Client: How does a small protein grip a surface rich in aromatic and aliphatic side chains, with polar groups scattered among them? My target is a RinA family phage transcriptional regulator from Actinomycetes.

Target sequence: MNDHPIWDYFDYRKAAIGVLQDYATQAVILQQGDGYANELKASLTSIGSPRFDGLPRGNNRHAGEARVCSILDNLDALKARNQKAQAYMDWFNPAWESLSDDDRLVLEVFFLDDLSAEDAAVKVAEHFYVERKTAFAKKQRALARFARLLFGRD

Starting minibinder: SRAEEIAERIERVLELIAERDPELFRRIAGLTPADLASEDPLEQLQPILFIVRANRNQAADDAPASGVLEHLLAEAEARGLDVDDLR

Predicted structure:
């Protein structure tokens, strides 16, 4: 592990929070990407069938060529977006799955279940039969362990 | 804001280093334990960019972010990389 001094300047728990907050967006990108790609591929099939209103074949060919180029450009952009989202999940998932069940539950309640911090602390405290102060301490320890899995530092 | 501008320049210096000097990049980056079988610096760059982005909104005092940028610029310059645009 390379311990370059610039890494002493950053807050890795804050970074882990950001990763948790972005998780839902990345999952949606991958889910929507499959559907949108299918719609674009269907549009290419539709272009192969003439949409004539009596126009000459040459004019129809030029309009079809422009439409095909636009669709292919959109498919390339979608591929790039999906590749980034997939790389994110390929990095996120092993770290997430390496957490203990307790740490994962704590982070889910605080960051993924759309609860206020106060409501999340109550829920964690009730689950573990602890005080609210201890629930916040569990949050901090879970973040530190998750940050170490994600970044090699906490 | 100024903190966001400094963070963007840090990202661009890291991208430049990852692209032009993979050996320096690996020394700076520090390998994370998970899934670092890839030797592609651009795949290694992504977790580092999350760290930089998460810290872009520092308080009115930008001193820590300026220090990171200065360290990166100095190391890149010492390796002969052209960083004039990023100062």
């Amino acid at each position: 592990m390379n311990d370059h001094p610039i890494w002493d300047y950053f807050d890795y728990r804050k970074a882990a929070i950001g990763v948790l907050q972005d998780y839902a967006t990345q999952a949606v990108i991958l889910q929507q990407g499959d559907g949108y790609a299918n719609e674009l591929k269907a549009s290419l099939t539709s272009i192969g069938s003439p949409r004539f209103d009596g126009l000459p074949r040459g004019n129809n060919r030029h309009a079809g060529e422009a439409r095909v180029c636009s669709i292919l450009d959109n498919l390339d952009a979608l591929k790039a977006r999906n590749q980034k989202a997939q790389a994110y999940m390929d990095w996120f998932n092993p770290a997430w799955e390496s957490l203990s069940d307790d740490d994962r539950l704590v982070l889910e309640v605080f960051f993924l279940d759309d609860l206020s911090a106060e409501d999340a602390a109550v829920k964690v405290a009730e689950h573990f039969y602890v005080e609210r102060k201890t629930a916040f301490a569990k949050k901090q320890r879970a973040l530190a362990r998750f940050a170490r899995l994600l970044f090699g530092r906490d | 804001s100024r903190a966001e501008e400094i963070a963007e320049r840090i990202e661009r210096v890291l991208e430049l280093i990852a692209e032009r000097d993979p050996e320096l990049f690996r020394r700076i980056a520090g390998l994370t334990p998970a899934d670092l079988a890839s030797e592609d610096p651009l795949e290694q760059l992504q977790p580092i960019l999350f760290i930089v982005r998460a810290n872009r909104n520092q308080a009115a005092d930008d001193a820590p972010a300026s220090g990171v940028l200065e360290h990166l610029l100095a190391e890149a310059e010492a390796r002969g990389l052209d960083v004039d645009d990023l100062r």

Consultant: It needs to bury greasy surface without stranding polar groups. Initially, binder helix 4 lies against target residues including W7, F10, Y88, W91 and F151, while helix 5 meets H4, I6, Y9 and F10. All structures and outcomes here are computed predictions, untested by experiment.

Client: With V to F at position 68, does the binder hold on as well as before?

Consultant: Yes, about as well, by prediction. In helix 5, phenylalanine touches the same target residues as valine: I6, Y9 and F10. The pose shifts, bringing binder H71 against target Y9 but pulling binder I28 and I48 off target W7. Gains and losses may cancel, and the start remains the running best.

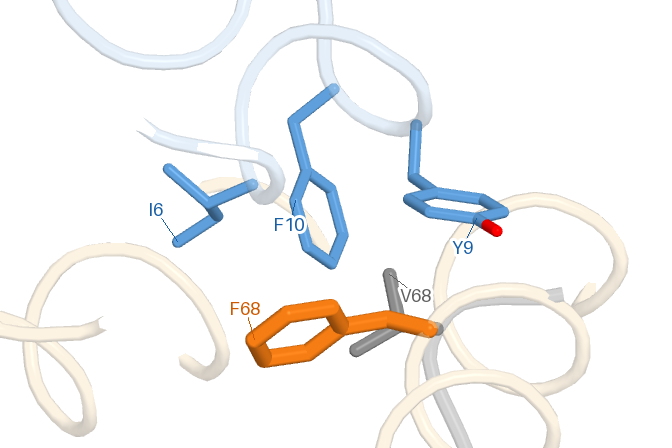
V to F at position 68 near target I6, Y9 and F10, with the old side chain gray, the new orange and target residues blue. Here and below, any dashes link polar atoms that lie close in one sampled model; only those that persist from model to model count as bonds in the text.

Client: Does E to F at position 75 reduce the hold?

Consultant: Yes, the predicted hold is reduced, with no reliable pose. This helix 5 glutamate hydrogen-bonds to target H4, which a phenyl ring cannot do, so that bond probably matters.

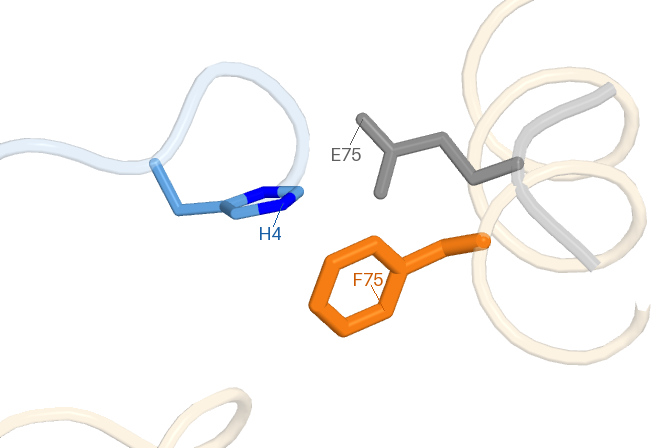
E to F at position 75, beside target H4.

Client: Tell me whether F to E at position 50 raises, lowers or preserves binding.

Consultant: It lowers predicted binding and leaves the placement uncertain. The helix 4 phenylalanine rests against target V19, Y88 and W91, where burying a carboxylate is probably costly.

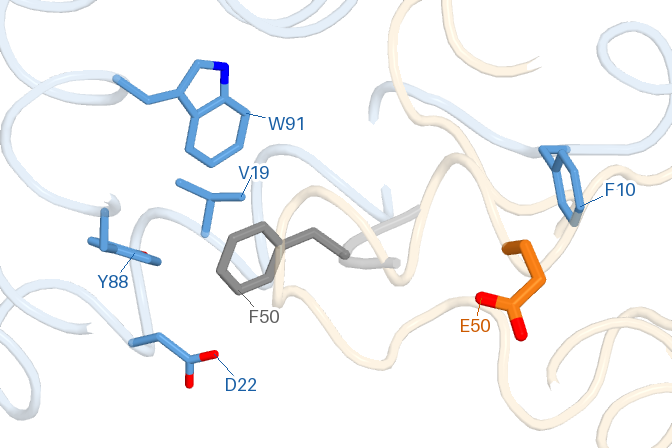
F to E at position 50, overlaid on the earlier pose near target V19, Y88 and W91.

Client: Is a variant with G to L at position 30, A to F at 34, V to A at 52 and L to Q at 72 a stronger or weaker candidate?

Consultant: Weaker, it seems, with no dependable modelled pose. Binder positions 30 and 34 contribute little contact, whereas V52 covers target F10 and L72 covers target I6. Shrinking one and making the other polar may erode that packing, though no substitution is isolated.

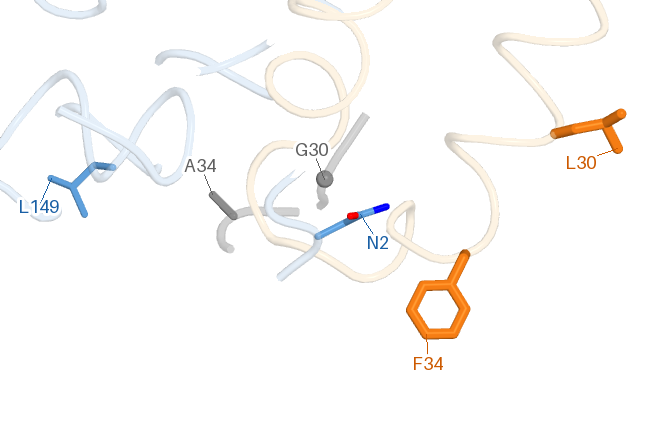
G to L at position 30 and A to F at 34, overlaid on the earlier pose with target N2 and L149.

Client: Do D to W at position 35 and A to Y at 54 strengthen the hold?

Consultant: No, predicted binding weakens and the pose is unresolved. Binder D35 has no lasting target contact, but A54 sits against target A15, its backbone hydrogen-bonded to target K14. Tyrosine may crowd that spot, although the tryptophan could also contribute.

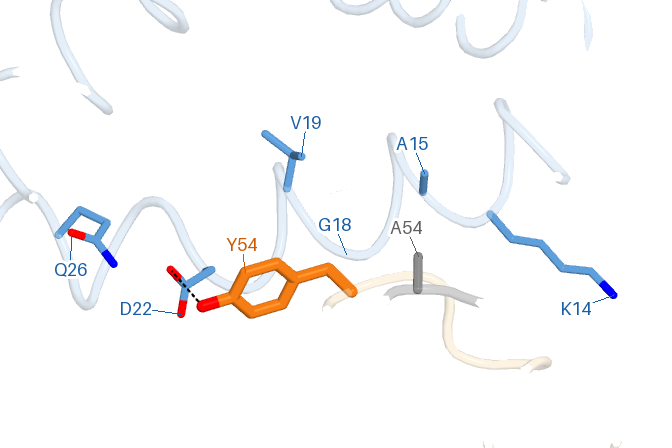
A to Y at position 54, near target K14, A15, G18 and V19.

Client: With Q to S at position 46 and A to Q at 54, does it hold on as well?

Consultant: No, less well in the prediction, without a convincing pose. Binder Q46 only grazes target K84 and A87. Limited room at binder position 54 would fit both this variant and the last, but each carries another substitution.

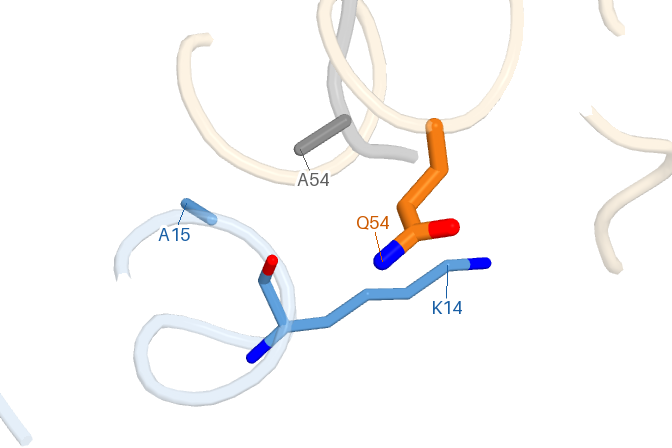
A to Q at position 54, overlaid on the earlier pose beside target K14 and A15.

Client: Do A to L at position 29, P to T at 47, H to W at 71 and E to F at 75 reduce the hold?

Consultant: Yes, the computed hold is reduced, and no clear pose emerges. Binder A29 skims target W7, P47 rests on target W91, and H71 on target I6. Phenylalanine at 75 is unfavorable even alone, so the other substitutions are hard to judge.

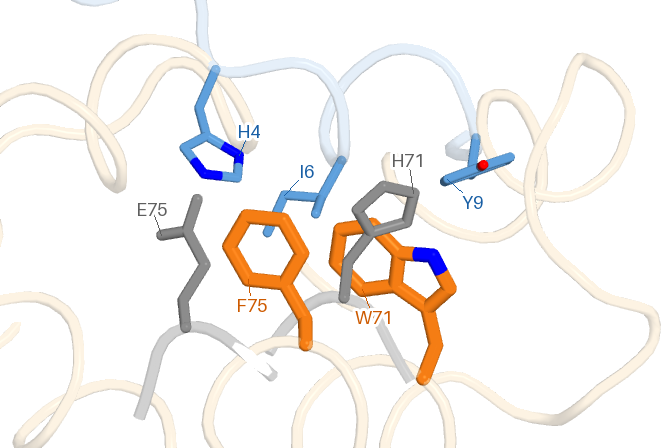
H to W at position 71 and E to F at 75, overlaid on the earlier pose near target H4, I6 and Y9.

Client: Does V to M at position 68 raise, lower or preserve binding?

Consultant: It raises predicted binding, giving a new running best. Methionine keeps target Y9 and F10 but leaves I6. As the pose shifts, binder F50 reaches target A87, binder A54 reaches target V19, and the backbone hydrogen bond to target W7 passes from binder I28 to A29. A flexible chain may allow a fit that branched valine and rigid phenylalanine do not.

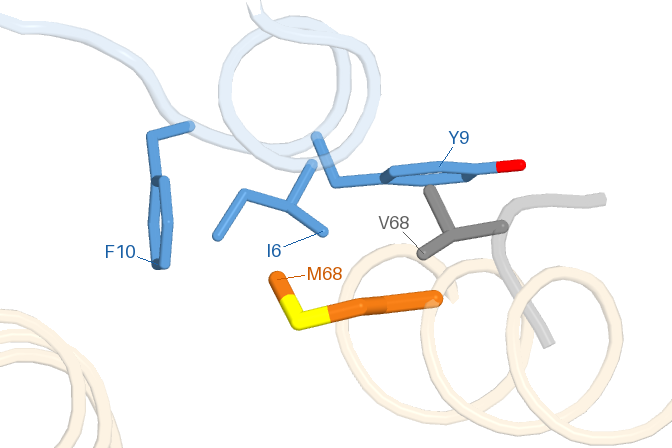
V to M at position 68, with target I6, Y9 and F10.

Client: Do R to W at position 27 and A to W at 29 make a stronger or weaker candidate?

Consultant: Weaker, the prediction suggests, with no settled pose. In helix 2, R27 only brushes target D3 and P5, while A29 now makes the backbone bond to target W7. Bulky indoles may obstruct that close approach.

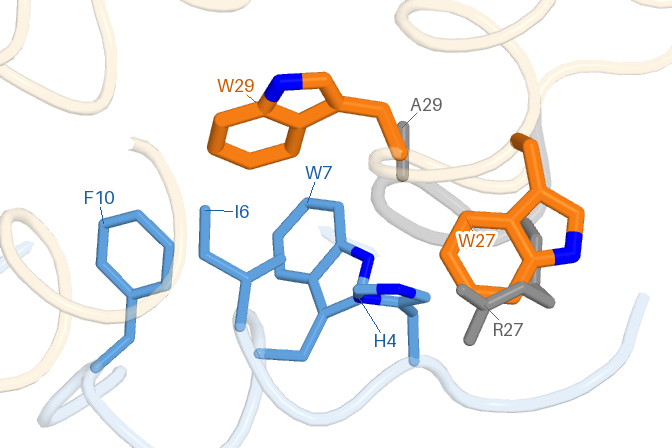
R to W at position 27 and A to W at 29, near target H4, I6, W7 and F10.

Client: Do R to D at position 27, P to T at 47, I to H at 48 and Q to M at 58 strengthen the hold?

Consultant: No, predicted binding gets far weaker, and the placement is unreliable. Binder P47 and I48 lie against target W91 and W7, so more polar replacements may suit those rings poorly. The charge reversal at 27, or replacing Q58 beside target K14, could also matter.

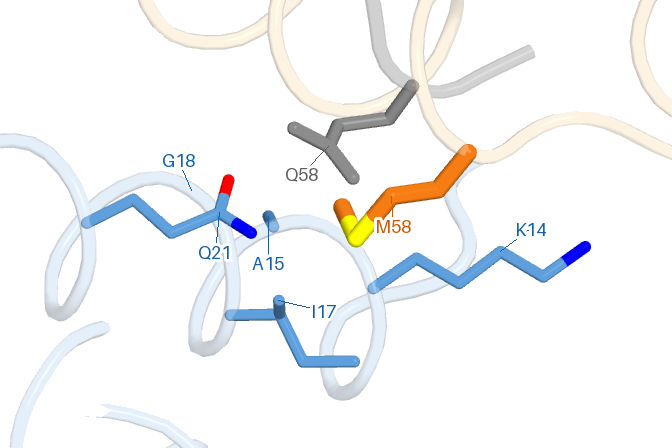
Q to M at position 58, near target K14, A15, I17 and G18.

Client: With I to L at position 48, R to I at 56, S to A at 66 and H to E at 71, does it hold on as well?

Consultant: Yes, and far better by prediction, so this becomes the running best. Binder L48 keeps target W7. Where arginine grazed target D22, I56 packs against target F10. Where histidine leaned on target Y9, E71 hydrogen-bonds to it and touches target P5 and I6. Binder A66 stays out of steady contact. The pose shifts, and binder I28 regains target H4 and W7. Added nonpolar packing and the new bond plausibly help, but the credit cannot be divided.

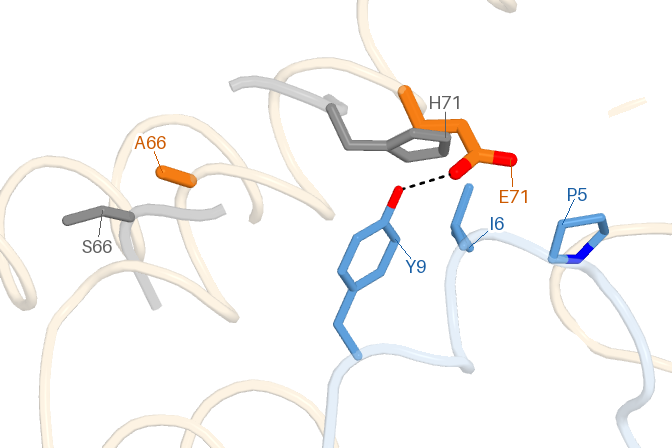
H to E at position 71 and S to A at 66, with target P5, I6 and Y9.

Client: Do N to I at position 55 and A to V at 65 reduce the hold?

Consultant: No, the predicted hold becomes firmer, and both join the running best. Isoleucine keeps asparagine's contacts with target F10, Y12 and A15 and adds W7, although binder I28 loses some packing. Valine, like alanine, only skims target F10. A hydrocarbon among those rings is the likelier explanation, though it is not tried alone.

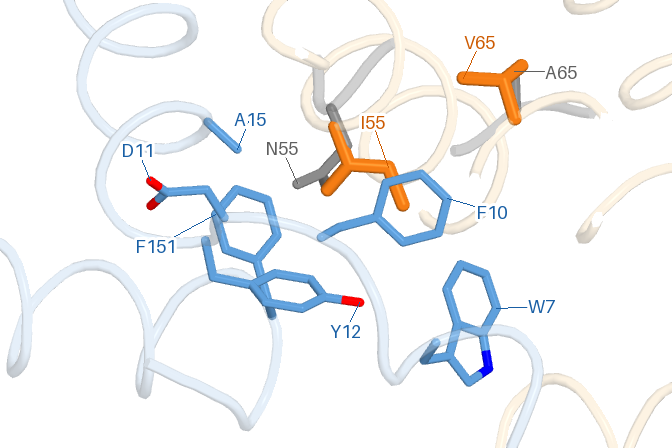
N to I at position 55 and A to V at 65, near target W7, F10, Y12 and A15.

Client: Do F to L at position 50 and I to E at 51 raise, lower or preserve binding?

Consultant: They lower predicted binding greatly, leaving no trustworthy pose. Binder F50 spans target K84, A87, Y88 and W91, and binder I51 meets target W91 and F151. Losing a ring and introducing a charge could each disrupt this aromatic cluster.

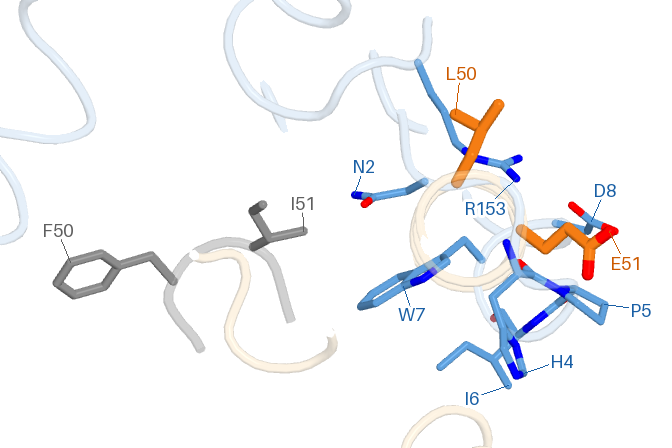
F to L at position 50 and I to E at 51, overlaid on the earlier pose with target H4, I6, W7 and D8.

Client: Do I to L at position 28, F to L at 50, I to R at 55 and M to I at 68 make a stronger or weaker candidate?

Consultant: Far weaker, it seems, with no firm modelled pose. Arginine brings charge to where binder I55 meets target W7, F10, Y12 and A15. Binder position 50 again loses its ring, 68 becomes branched beside target I6, W7 and F10, and 28, backbone-bonded to target W7, changes shape. Any could contribute.

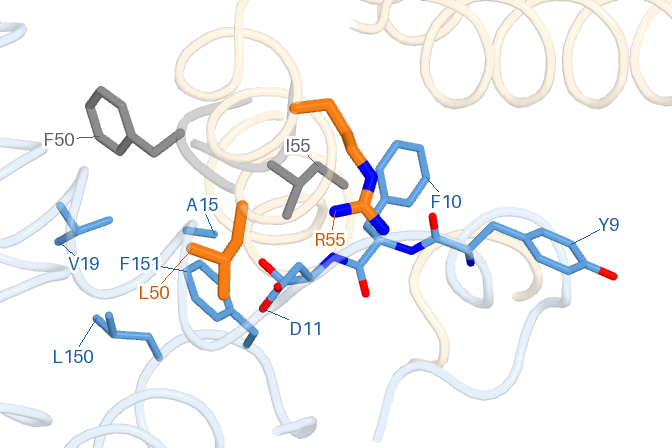
F to L at position 50 and I to R at 55, overlaid on the earlier pose near target F10, A15, V19 and F151.

Client: Does I to V at position 51 strengthen the hold?

Consultant: No, predicted binding gets far weaker. Valine still touches target W91 and F151, even adding W7 as the pose shifts, so the contacts do not explain the drop. Perhaps isoleucine's extra carbon fills the space more snugly.

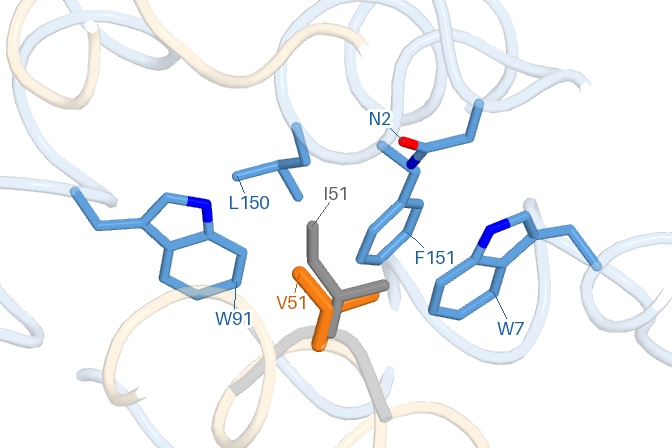
I to V at position 51, among target W7, W91, L150 and F151.

Client: With A to G at position 54 and V to A at 65, does it hold on as well?

Consultant: No, far less well in the prediction, and the pose is uncertain. Binder A54 now rests on target F151, while V65 just brushes target F10. Glycine removes that methyl group and may loosen helix 4, though the effects are not separated.

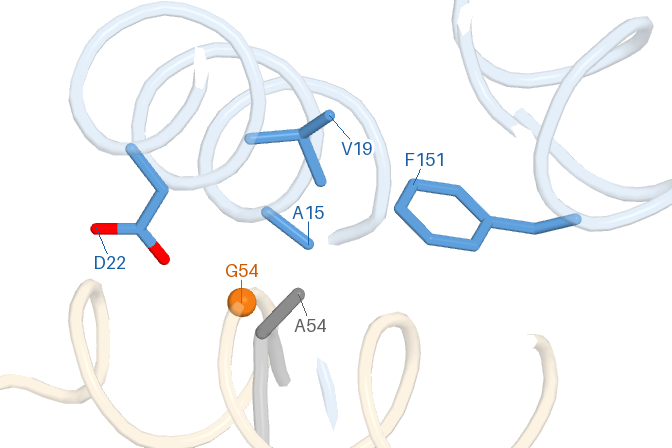
A to G at position 54, near target A15, V19 and F151.

Client: Which design is best overall?

Consultant: The one carrying L48, I55, I56, V65, A66, M68 and E71. It is predicted to bind far better than the start, with a confidently modelled interface.

Final sequence: SRAEEIAERIERVLELIAERDPELFRRIAGLTPADLASEDPLEQLQPLLFIVRAIINQAADDAPVAGMLEELLAEAEARGLDVDDLR

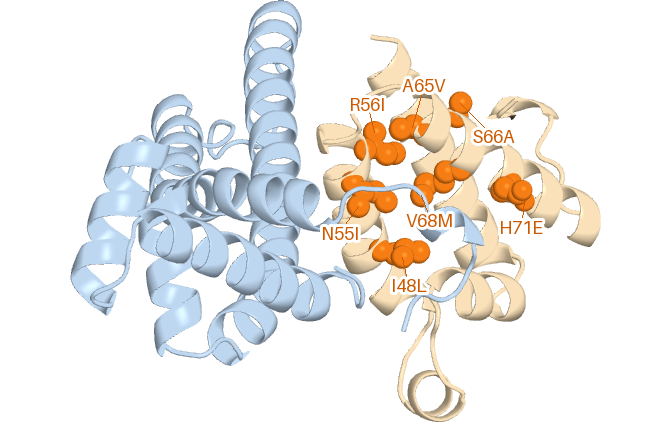
The final complex, with the target pale blue, the binder pale orange and side chains differing from the start as orange spheres.

Client: What does this target want from a binder?

Consultant: The predictions favor a closely fitted, nonpolar helix 4: phenylalanine at 50 against target Y88 and W91, isoleucine at 51 against target W91 and F151, and isoleucine at 55 against target W7, F10 and Y12. Binder P47, L48, V52 and a small A54 complete that face. In helix 5 they favor flexible methionine at 68, leucine at 72 and glutamate at 71 beside target I6, and glutamate at 75 bonding to target H4.

They disfavor charge at binder position 50, a shorter side chain at 51 and phenylalanine at 75. Less certainly, since these come only in combinations, they argue against charge at 51 or 55, bulk or glycine at 54, and large rings near the helix 2 backbone bond to target W7.